Client: The target is a carbohydrate-binding protein from a Bacillota bacterium.

Its sequence is: MHLDDRISMEPGSPHKGQQTRLEYRGLLMQSGADAVWMHYGFDGWKNVRDKKMERGPYGTFQCSAEILGSQEMNFCFKDSANNWDNNSGQNWVVRLS

The starting minibinder is: MTEEEKKEIEEYLKKAEEIVKKEIEEAKKEGKKLDVRKMKMGLDPEGRIVLKVKVNGEEYQVASDNGESLLRFLERLLENAIKNQ

Predicted structure:
């Protein structure tokens, strides 16, 4: 499921305990970052984690994450130099099922 | 924002403007176009330095824990904008 032109997520509305796969092709990829981490949490940024994303065959960044919350997943992205793509300050918020 | 934070932001913005001038000159040497507009810096609520800029019609917003990292990011962004033409 495409959340916007930078992010796709499958499943797009996962439930607690499920894995979801994310693909990122936003600002950090476009600027030539060699590594990207997803910074994510749940239900208002609880259980915060950083997960290093892997480079896919088309140059996009990908990872899987276990859903640890029940209401929403919150996330943004950073490179190895702590430059952040935080969706123009709004972050990404995805409702969970 | 404190006066110290304003002064630091102004110093980084001046350095960013120098990077832009340099990259515009590089684009001209290669016969390529680099149009940079609406460049601004500030702080977000978490205290990160935020850069907003429009490059060849595309708007960008990036936050950084470190002003030097942000300048490196800007330089790379502009170099890629030239390279991808």
């Amino acid at each position: 499921m495409h959340l916007d032109d930078r992010i796709s997520m499958e499943p797009g509305s996962p439930h607690k305990g499920q894995q979801t796969r994310l693909e990122y092709r936003g600002l950090l990829m476009q600027s030539g970052a060699d590594a990207v981490w997803m910074h994510y949490g749940f239900d208002g940024w609880k259980n915060v984690r950083d997960k290093k994303m892997e480079r896919g065959p088309y140059g996009t960044f990908q990872c899987s994450a276990e859903i640890l919350g029940s209401q929403e997943m919150n996330f943004c992205f950073k490179d190895s130099a702590n430059n952040w793509d935080n969706n123009s300050g709004q972050n990404w918020v995805v409702r969970l099922s | 924002m404190t006066e110290e934070e304003k002064k630091e932001i102004e110093e980084y913005l001046k350095k960013a403007e120098e990077i832009v001038k340099k990259e515009i000159e590089e684009a001209k040497k290669e016969g390529k176009k680099l149009d940079v507009r609406k460049m601004k810096m500030g702080l977000d609520p978490e205290g990160r330095i935020v850069l907003k800029v429009k490059v060849n019609g595309e708007e960008y917003q990036v936050a950084s824990d470190n002003g030097e990292s942000l300048l490196r990011f800007l330089e790379r962004l502009l170099e890629n904008a030239i390279k991808n033409q």

Consultant: Every structure and change in binding discussed here is a computational prediction, not an experimental observation.

Client: Could R76Q boost the binder's affinity for the target?

Consultant: No, it is predicted to reduce binding. Arg76, on the binder's second helix, rests against the target's Ser31 and Gly32. With glutamine, the binder cannot be placed reliably, so I can only infer that arginine's reach or charge is useful. The starting design remains the baseline.

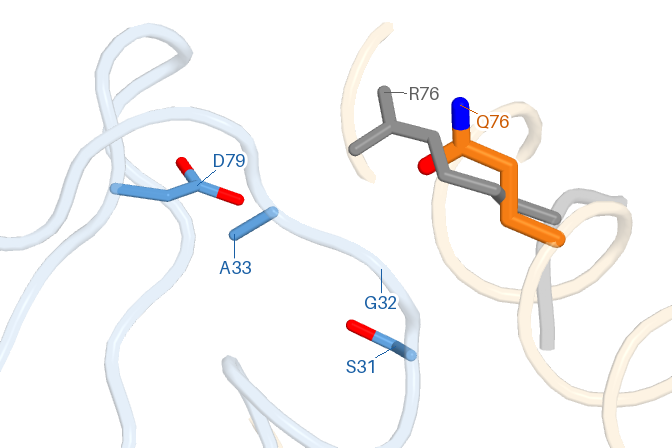
R76Q near target Ser31, Gly32 and Asp79, with the old side chain gray, the new one orange and target residues blue. Here and below, any dashes link polar atoms that lie close in one sampled model; the discussion ignores those that don't recur across predictions.

Client: Is the E11K candidate predicted to bind more strongly?

Consultant: No, it appears comparable. Neither glutamate nor lysine at this position on the binder's first helix keeps in contact with the target, which may be why reversing the charge is tolerated. Glu11 stays.

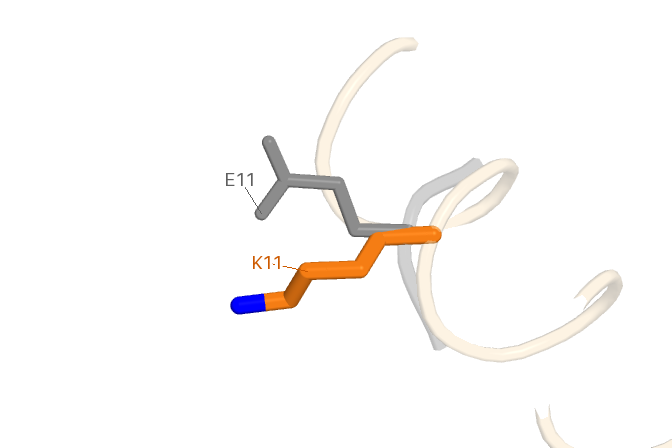
E11K, with no target residue close enough to draw.

Client: Is the candidate with S69A, R72N and L77M better, worse or the same as the baseline?

Consultant: Better, by prediction, and it becomes the baseline. All three mutations lie on the binder's second helix. Ala69 gives up serine's hydrogen bond to the backbone of target Ala81 but still sits against that residue. Position 72 has no steady contact either way, while Met77 grazes target Ser31, where leucine made no lasting contact. Binder Asp65 gains a hydrogen bond to target Asn82, though binder Val62 and Arg76 lose touch with target Leu27 and Ser31, respectively. No single mutation can take the credit.

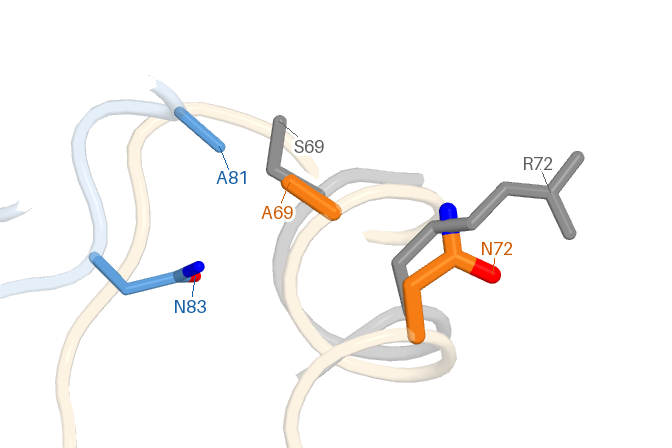
S69A and R72N with target Ala81 and Asn83.

Client: Would N80Y hurt how this binder sticks to the target?

Consultant: Yes, it's predicted to hurt. Asn80, on the binder's second helix, hydrogen-bonds to the backbone of target Gln30 and Ser31. Tyrosine leans against Gln30 instead, and the new bond from binder Asp65 to target Asn82 disappears. In this setting, the ring apparently fails to repay the lost polar contacts. The baseline stands.

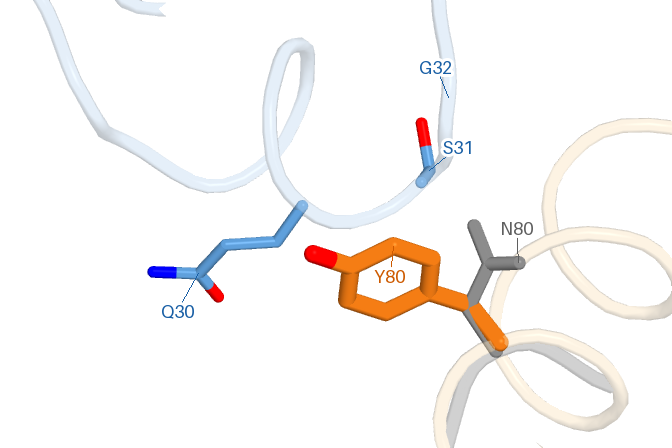
N80Y beside target Gln30, Ser31 and Gly32.

Client: Do Q61N, A63K and D65L together strengthen or weaken the complex?

Consultant: They weaken the modelled complex greatly and are dropped. In the baseline, Gln61 on the binder's third strand touches target Ser88, and nearby Ala63 pairs its backbone with target Trp84. Asp65, in the following binder loop, hydrogen-bonds to target Asn82. The candidate has no dependable bound structure. Disturbed strand pairing is plausible, but the mutations cannot be separated.

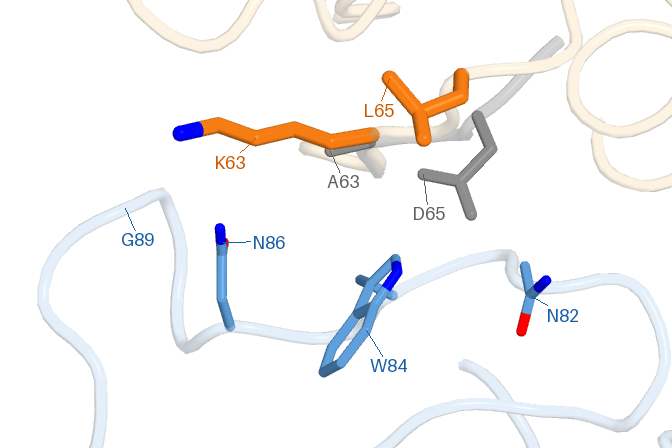
A63K and D65L laid onto the earlier design's pose, with target Asn82, Trp84, Asn86 and Gly89.

Client: Quick question: do Y60L and E75A make it bind better?

Consultant: Yes, predicted binding rises sharply, and both join the baseline. Tyr60 on the binder's third strand lies against target Leu27, which leucine only brushes. Position 75, on the second helix, has no steady contact before or after. Elsewhere, binder Val62 and Met77 now meet Leu27, and the backbone of binder Ala69 bonds to target Asn83.

The binder also loses Asp65's hydrogen bond to target Asn82, Asn80's to target Ser31, and a salt bridge from Arg76 to target Asp79. Perhaps the smaller leucine lets its neighbours close around Leu27, but E75A may contribute too.

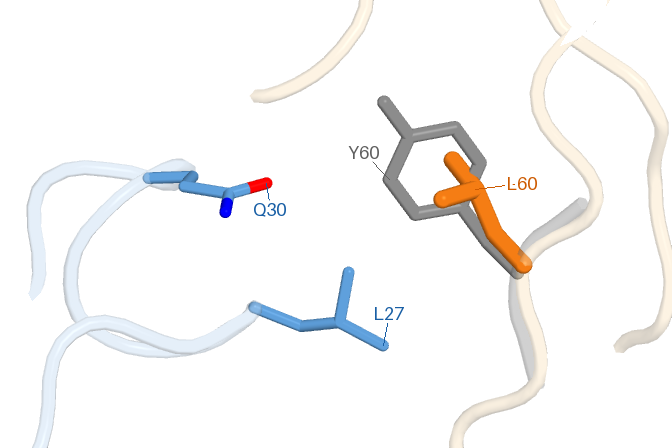
Y60L with target Leu27 and Gln30.

Client: Could A69L, F73Y and N80D boost affinity?

Consultant: No, they are expected to reduce it severely, so none is kept. On the baseline's second helix, Ala69 meets target Ala81 and Asn83, Phe73 covers target Leu27 and Ser31, and Asn80 bonds to the backbone of target Gln30. The candidate's placement is uncertain. Extra bulk at 69, a hydroxyl at 73 or a negative charge at 80 could each be responsible.

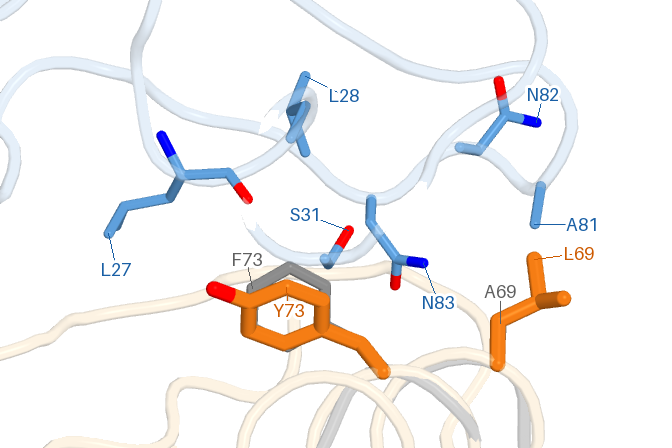
F73Y and A69L laid onto the earlier design's pose, with target Leu27, Ser31, Ala81 and Asn83.

Client: Is the D65Y candidate predicted to bind more strongly?

Consultant: No, it appears to bind far more weakly. Binder Asp65 nestles against target Asn82, and their backbones share a hydrogen bond. Tyrosine yields no trustworthy arrangement, suggesting that this loop suits a short, acidic side chain better than a large ring. Asp65 stays.

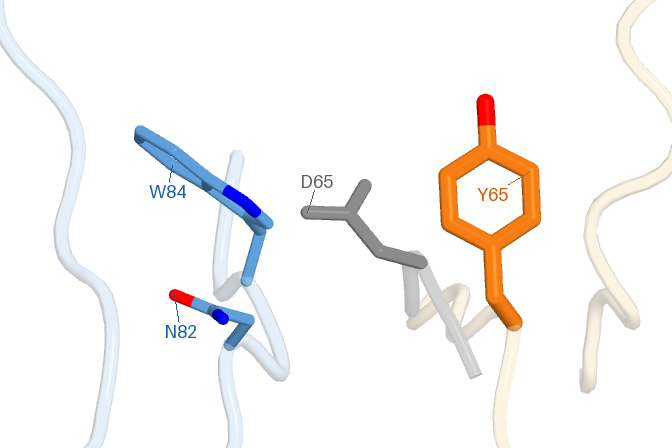
D65Y beside target Asn82 and Trp84.

Client: Is L70R better, worse or the same as the baseline?

Consultant: Far worse in the prediction, so leucine stays. Leu70, on the binder's second helix, only skims target Asn83, and the arginine candidate cannot be positioned with confidence. That light contact hardly explains the loss. A long, charged side chain might upset the binder's own packing.

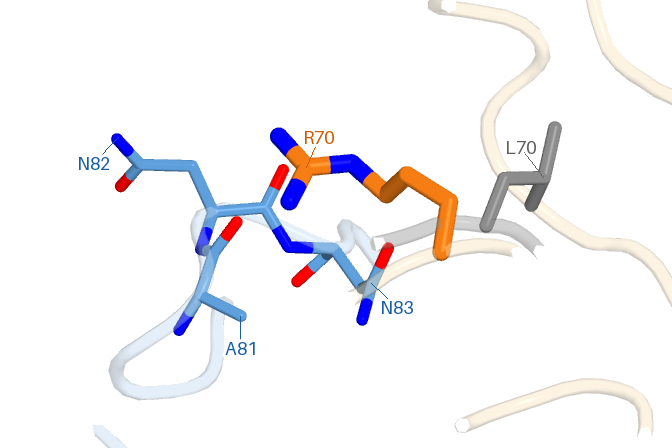
L70R laid onto the earlier design's pose, with target Ala81, Asn82 and Asn83.

Client: Would D65E with L70F hurt how the binder sticks?

Consultant: Yes, they're predicted to hurt badly. Binder Glu65 keeps aspartate's contacts with target Asn82 and adds packing and a hydrogen bond with target Trp84. Binder Phe70, like leucine, just brushes target Asn83, while binder Arg76 and Asn80 recover earlier contacts.

However, binder Ser64 loses its bond to the Asn82 backbone and its fit against Asn83, and binder Met77 leaves target Leu27. The larger side chains may displace more valuable interactions than they add. Neither is kept.

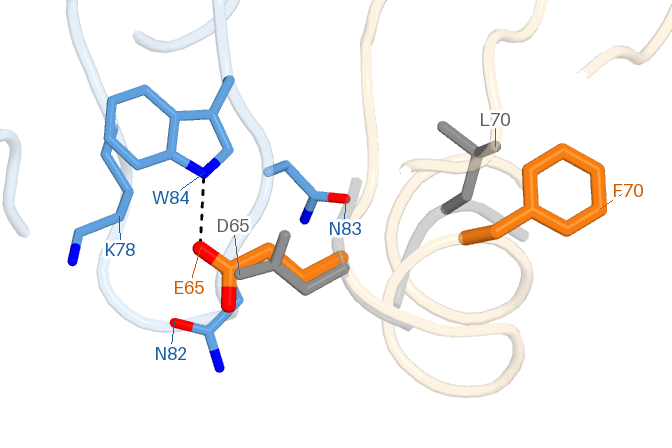
D65E and L70F with target Lys78, Asn82, Asn83 and Trp84.

Client: Does F73N strengthen or weaken the complex?

Consultant: It weakens the computed complex greatly. The ring of binder Phe73 lies across target Leu27 and Ser31, whereas asparagine gives no reliable binding geometry. A small polar amide probably cannot replace that broad hydrophobic surface. Phe73 stays.

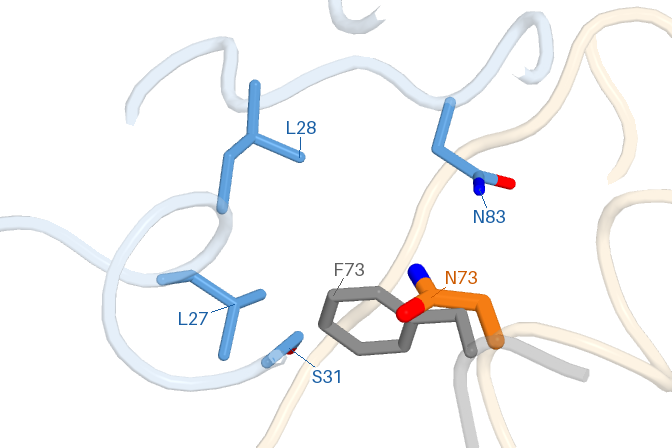
F73N with target Leu27, Leu28, Ser31 and Asn83.

Client: Do D65V and M77V make it bind better?

Consultant: No, predicted binding is far worse, and the baseline holds. Binder Asp65 engages target Asn82, while binder Met77 spans target Leu27, Gln30 and Ser31. The new contacts are too uncertain to describe. Short, branched valine might strain the loop or lack methionine's reach from the helix, but the pair doesn't show which matters.

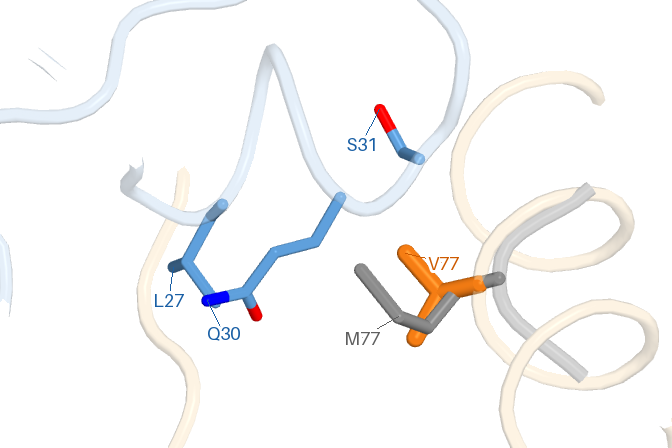
M77V with target Leu27, Gln30 and Ser31.

Client: Could A63R boost affinity?

Consultant: No, a large drop is expected. Binder Ala63 bonds backbone to backbone with target Trp84, and with arginine no convincing complex emerges. Arginine has the same backbone groups, so its size or charge presumably keeps the strands from meeting. Ala63 stays.

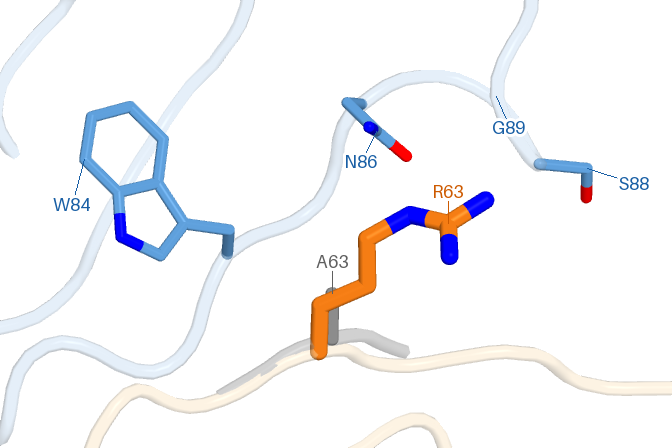
A63R with target Trp84, Asn86, Ser88 and Gly89.

Client: Is the candidate with A63S and A69P predicted to bind more strongly?

Consultant: No, it appears to bind more weakly and is set aside. Binder Ser63 preserves the pairing with target Trp84, and binder Pro69 keeps alanine's contacts with target Ala81 and Asn83. Binder Val62 gains contact with Asn83, but Asp65 loses its backbone bond to target Asn82, and Met77 slips off target Leu27. Proline's rigidity might shift the adjoining loop, though serine could also matter.

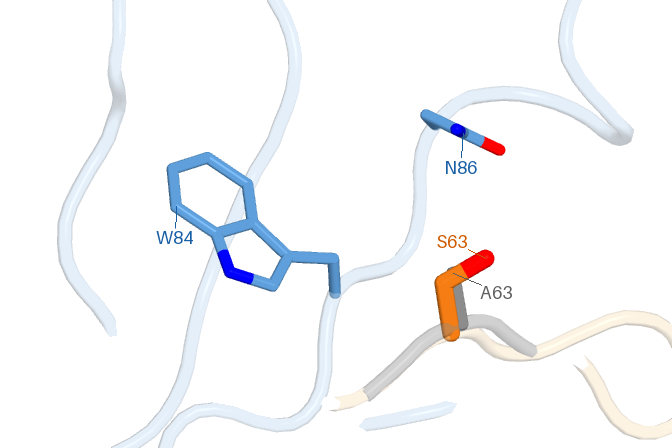
A63S beside target Trp84 and Asn86.

Client: Is N80Y, made on the present baseline, better, worse or the same?

Consultant: Better, by prediction, and it is carried forward. Binder Asn80 now bonds only to the backbone of target Gln30, and tyrosine exchanges that for contact along the same residue. Binder Arg76 regains target Ser31, while binder Met77 loses target Leu27.

This mutation was unfavorable before Y60L and E75A. Asparagine has since lost its bond to Ser31, so replacing it may cost less. A mutation's value can depend on the surrounding design.

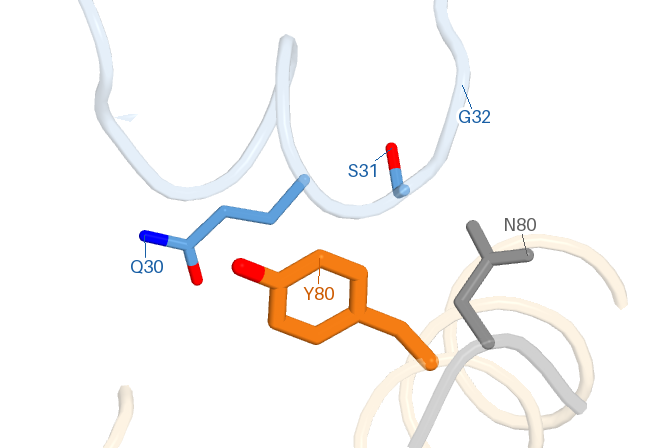
N80Y beside target Gln30, Ser31 and Gly32.

Client: Would A69I hurt how the binder sticks?

Consultant: Yes, it's predicted to hurt a great deal. Binder Ala69 tucks against target Ala81, with its backbone bonded to target Asn83. Isoleucine leaves the complex unresolved, probably because its branched side chain needs more room than this close approach allows. Alanine stays.

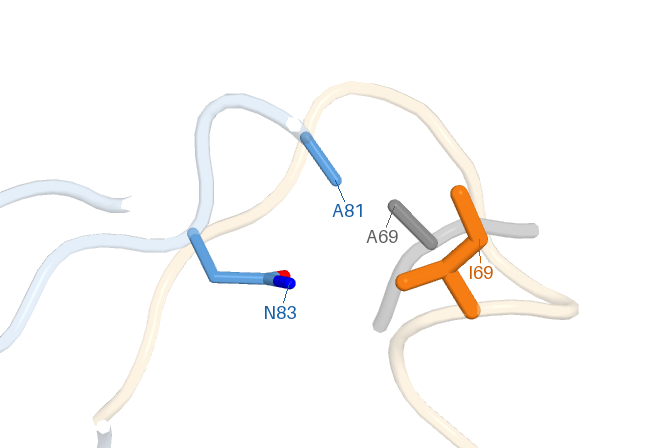
A69I with target Ala81 and Asn83.

Client: Do A63W, A69Y and Y80L strengthen or weaken the complex?

Consultant: They are predicted to weaken it severely, and none is kept. Binder Ala63 and Ala69 sit close to target Trp84 and Ala81, respectively, and binder Tyr80 rests on target Gln30. The candidate has no credible placement. Crowding by the new rings would fit the A63R and A69I results, but leucine's share is unknown.

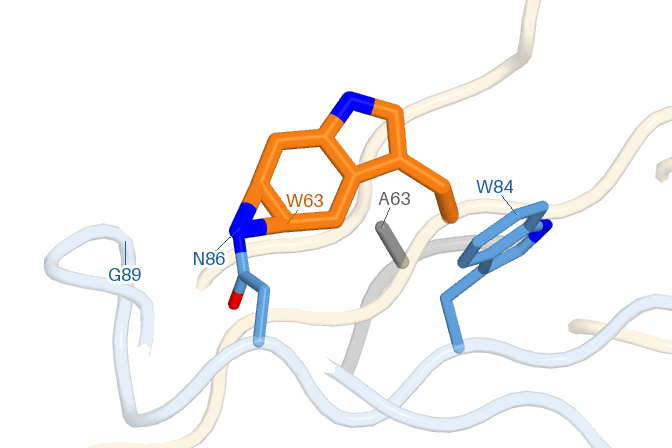
A63W with target Trp84, Asn86 and Gly89.

Client: Quick question: does V53T make it bind better?

Consultant: Yes, predicted binding goes up greatly, and the mutation is kept. Neither valine nor threonine, on the binder's second strand, steadily touches the target. Yet binder Asp65 gains a hydrogen bond to target Trp84, and binder Phe73 reaches target Leu28 and Asn83. Binder Val62 loses target Leu27, and binder Ala69 loses its bond to Asn83. Exchanging a methyl for a hydroxyl may adjust the binder's fold, but the contacts don't establish why it helps.

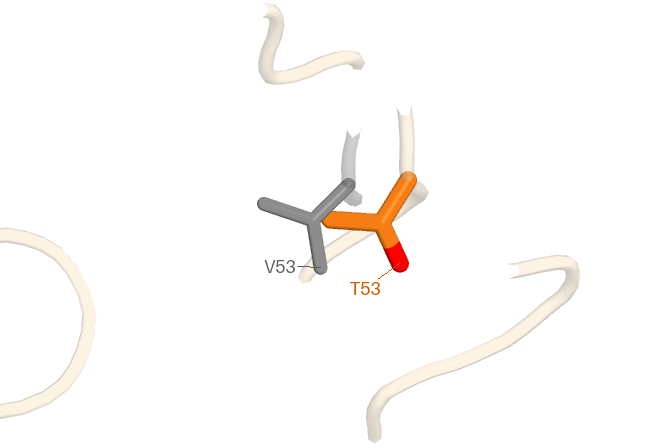
V53T, with no target residue close enough to draw.

Client: Which design is best overall?

Consultant: The one carrying V53T, Y60L, S69A, R72N, E75A, L77M and N80Y. It is predicted to bind far better than the start, with a confidently modelled interface.

Its sequence is: MTEEEKKEIEEYLKKAEEIVKKEIEEAKKEGKKLDVRKMKMGLDPEGRIVLKTKVNGEELQVASDNGEALLNFLARMLEYAIKNQ

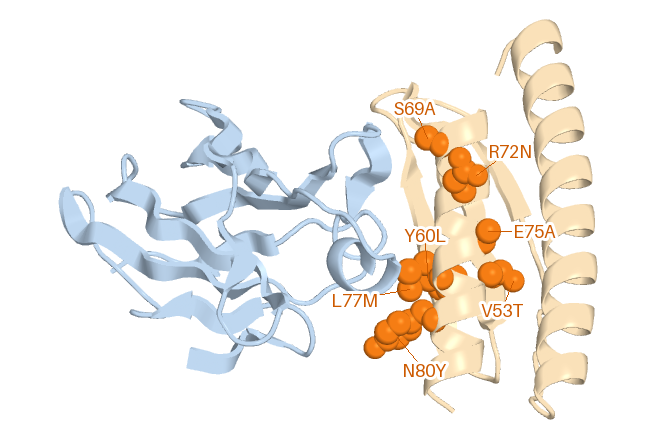
The whole final complex, with the target pale blue, the binder pale orange and side chains that differ from the start as orange spheres.

Client: What does this target want from a binder?

Consultant: The predictions favor engaging two patches. The first is the target strand from Asn82 to Trp84, met by backbone and side-chain hydrogen bonds from a small Ala63, a polar Ser64 and a short, acidic Asp65 on the binder. Alongside, binder Arg48 rests on Trp84 and binder Gln61 bonds to target Ser88.

The second is the target helix bearing Leu27, Leu28, Gln30 and Ser31. Here the predictions favor hydrophobic and aromatic binder side chains: Phe73 at the center, flanked by Leu60, Met77 and, depending on the background, Tyr80. Arginine is preferred to glutamine at binder position 76, and threonine to valine at 53, away from the interface.

They disfavor bulky side chains at binder positions 63, 65 and 69, arginine at 70 and a small polar residue at 73. Extra contacts alone do not ensure better predicted binding, so preserve the close fit along the target strand.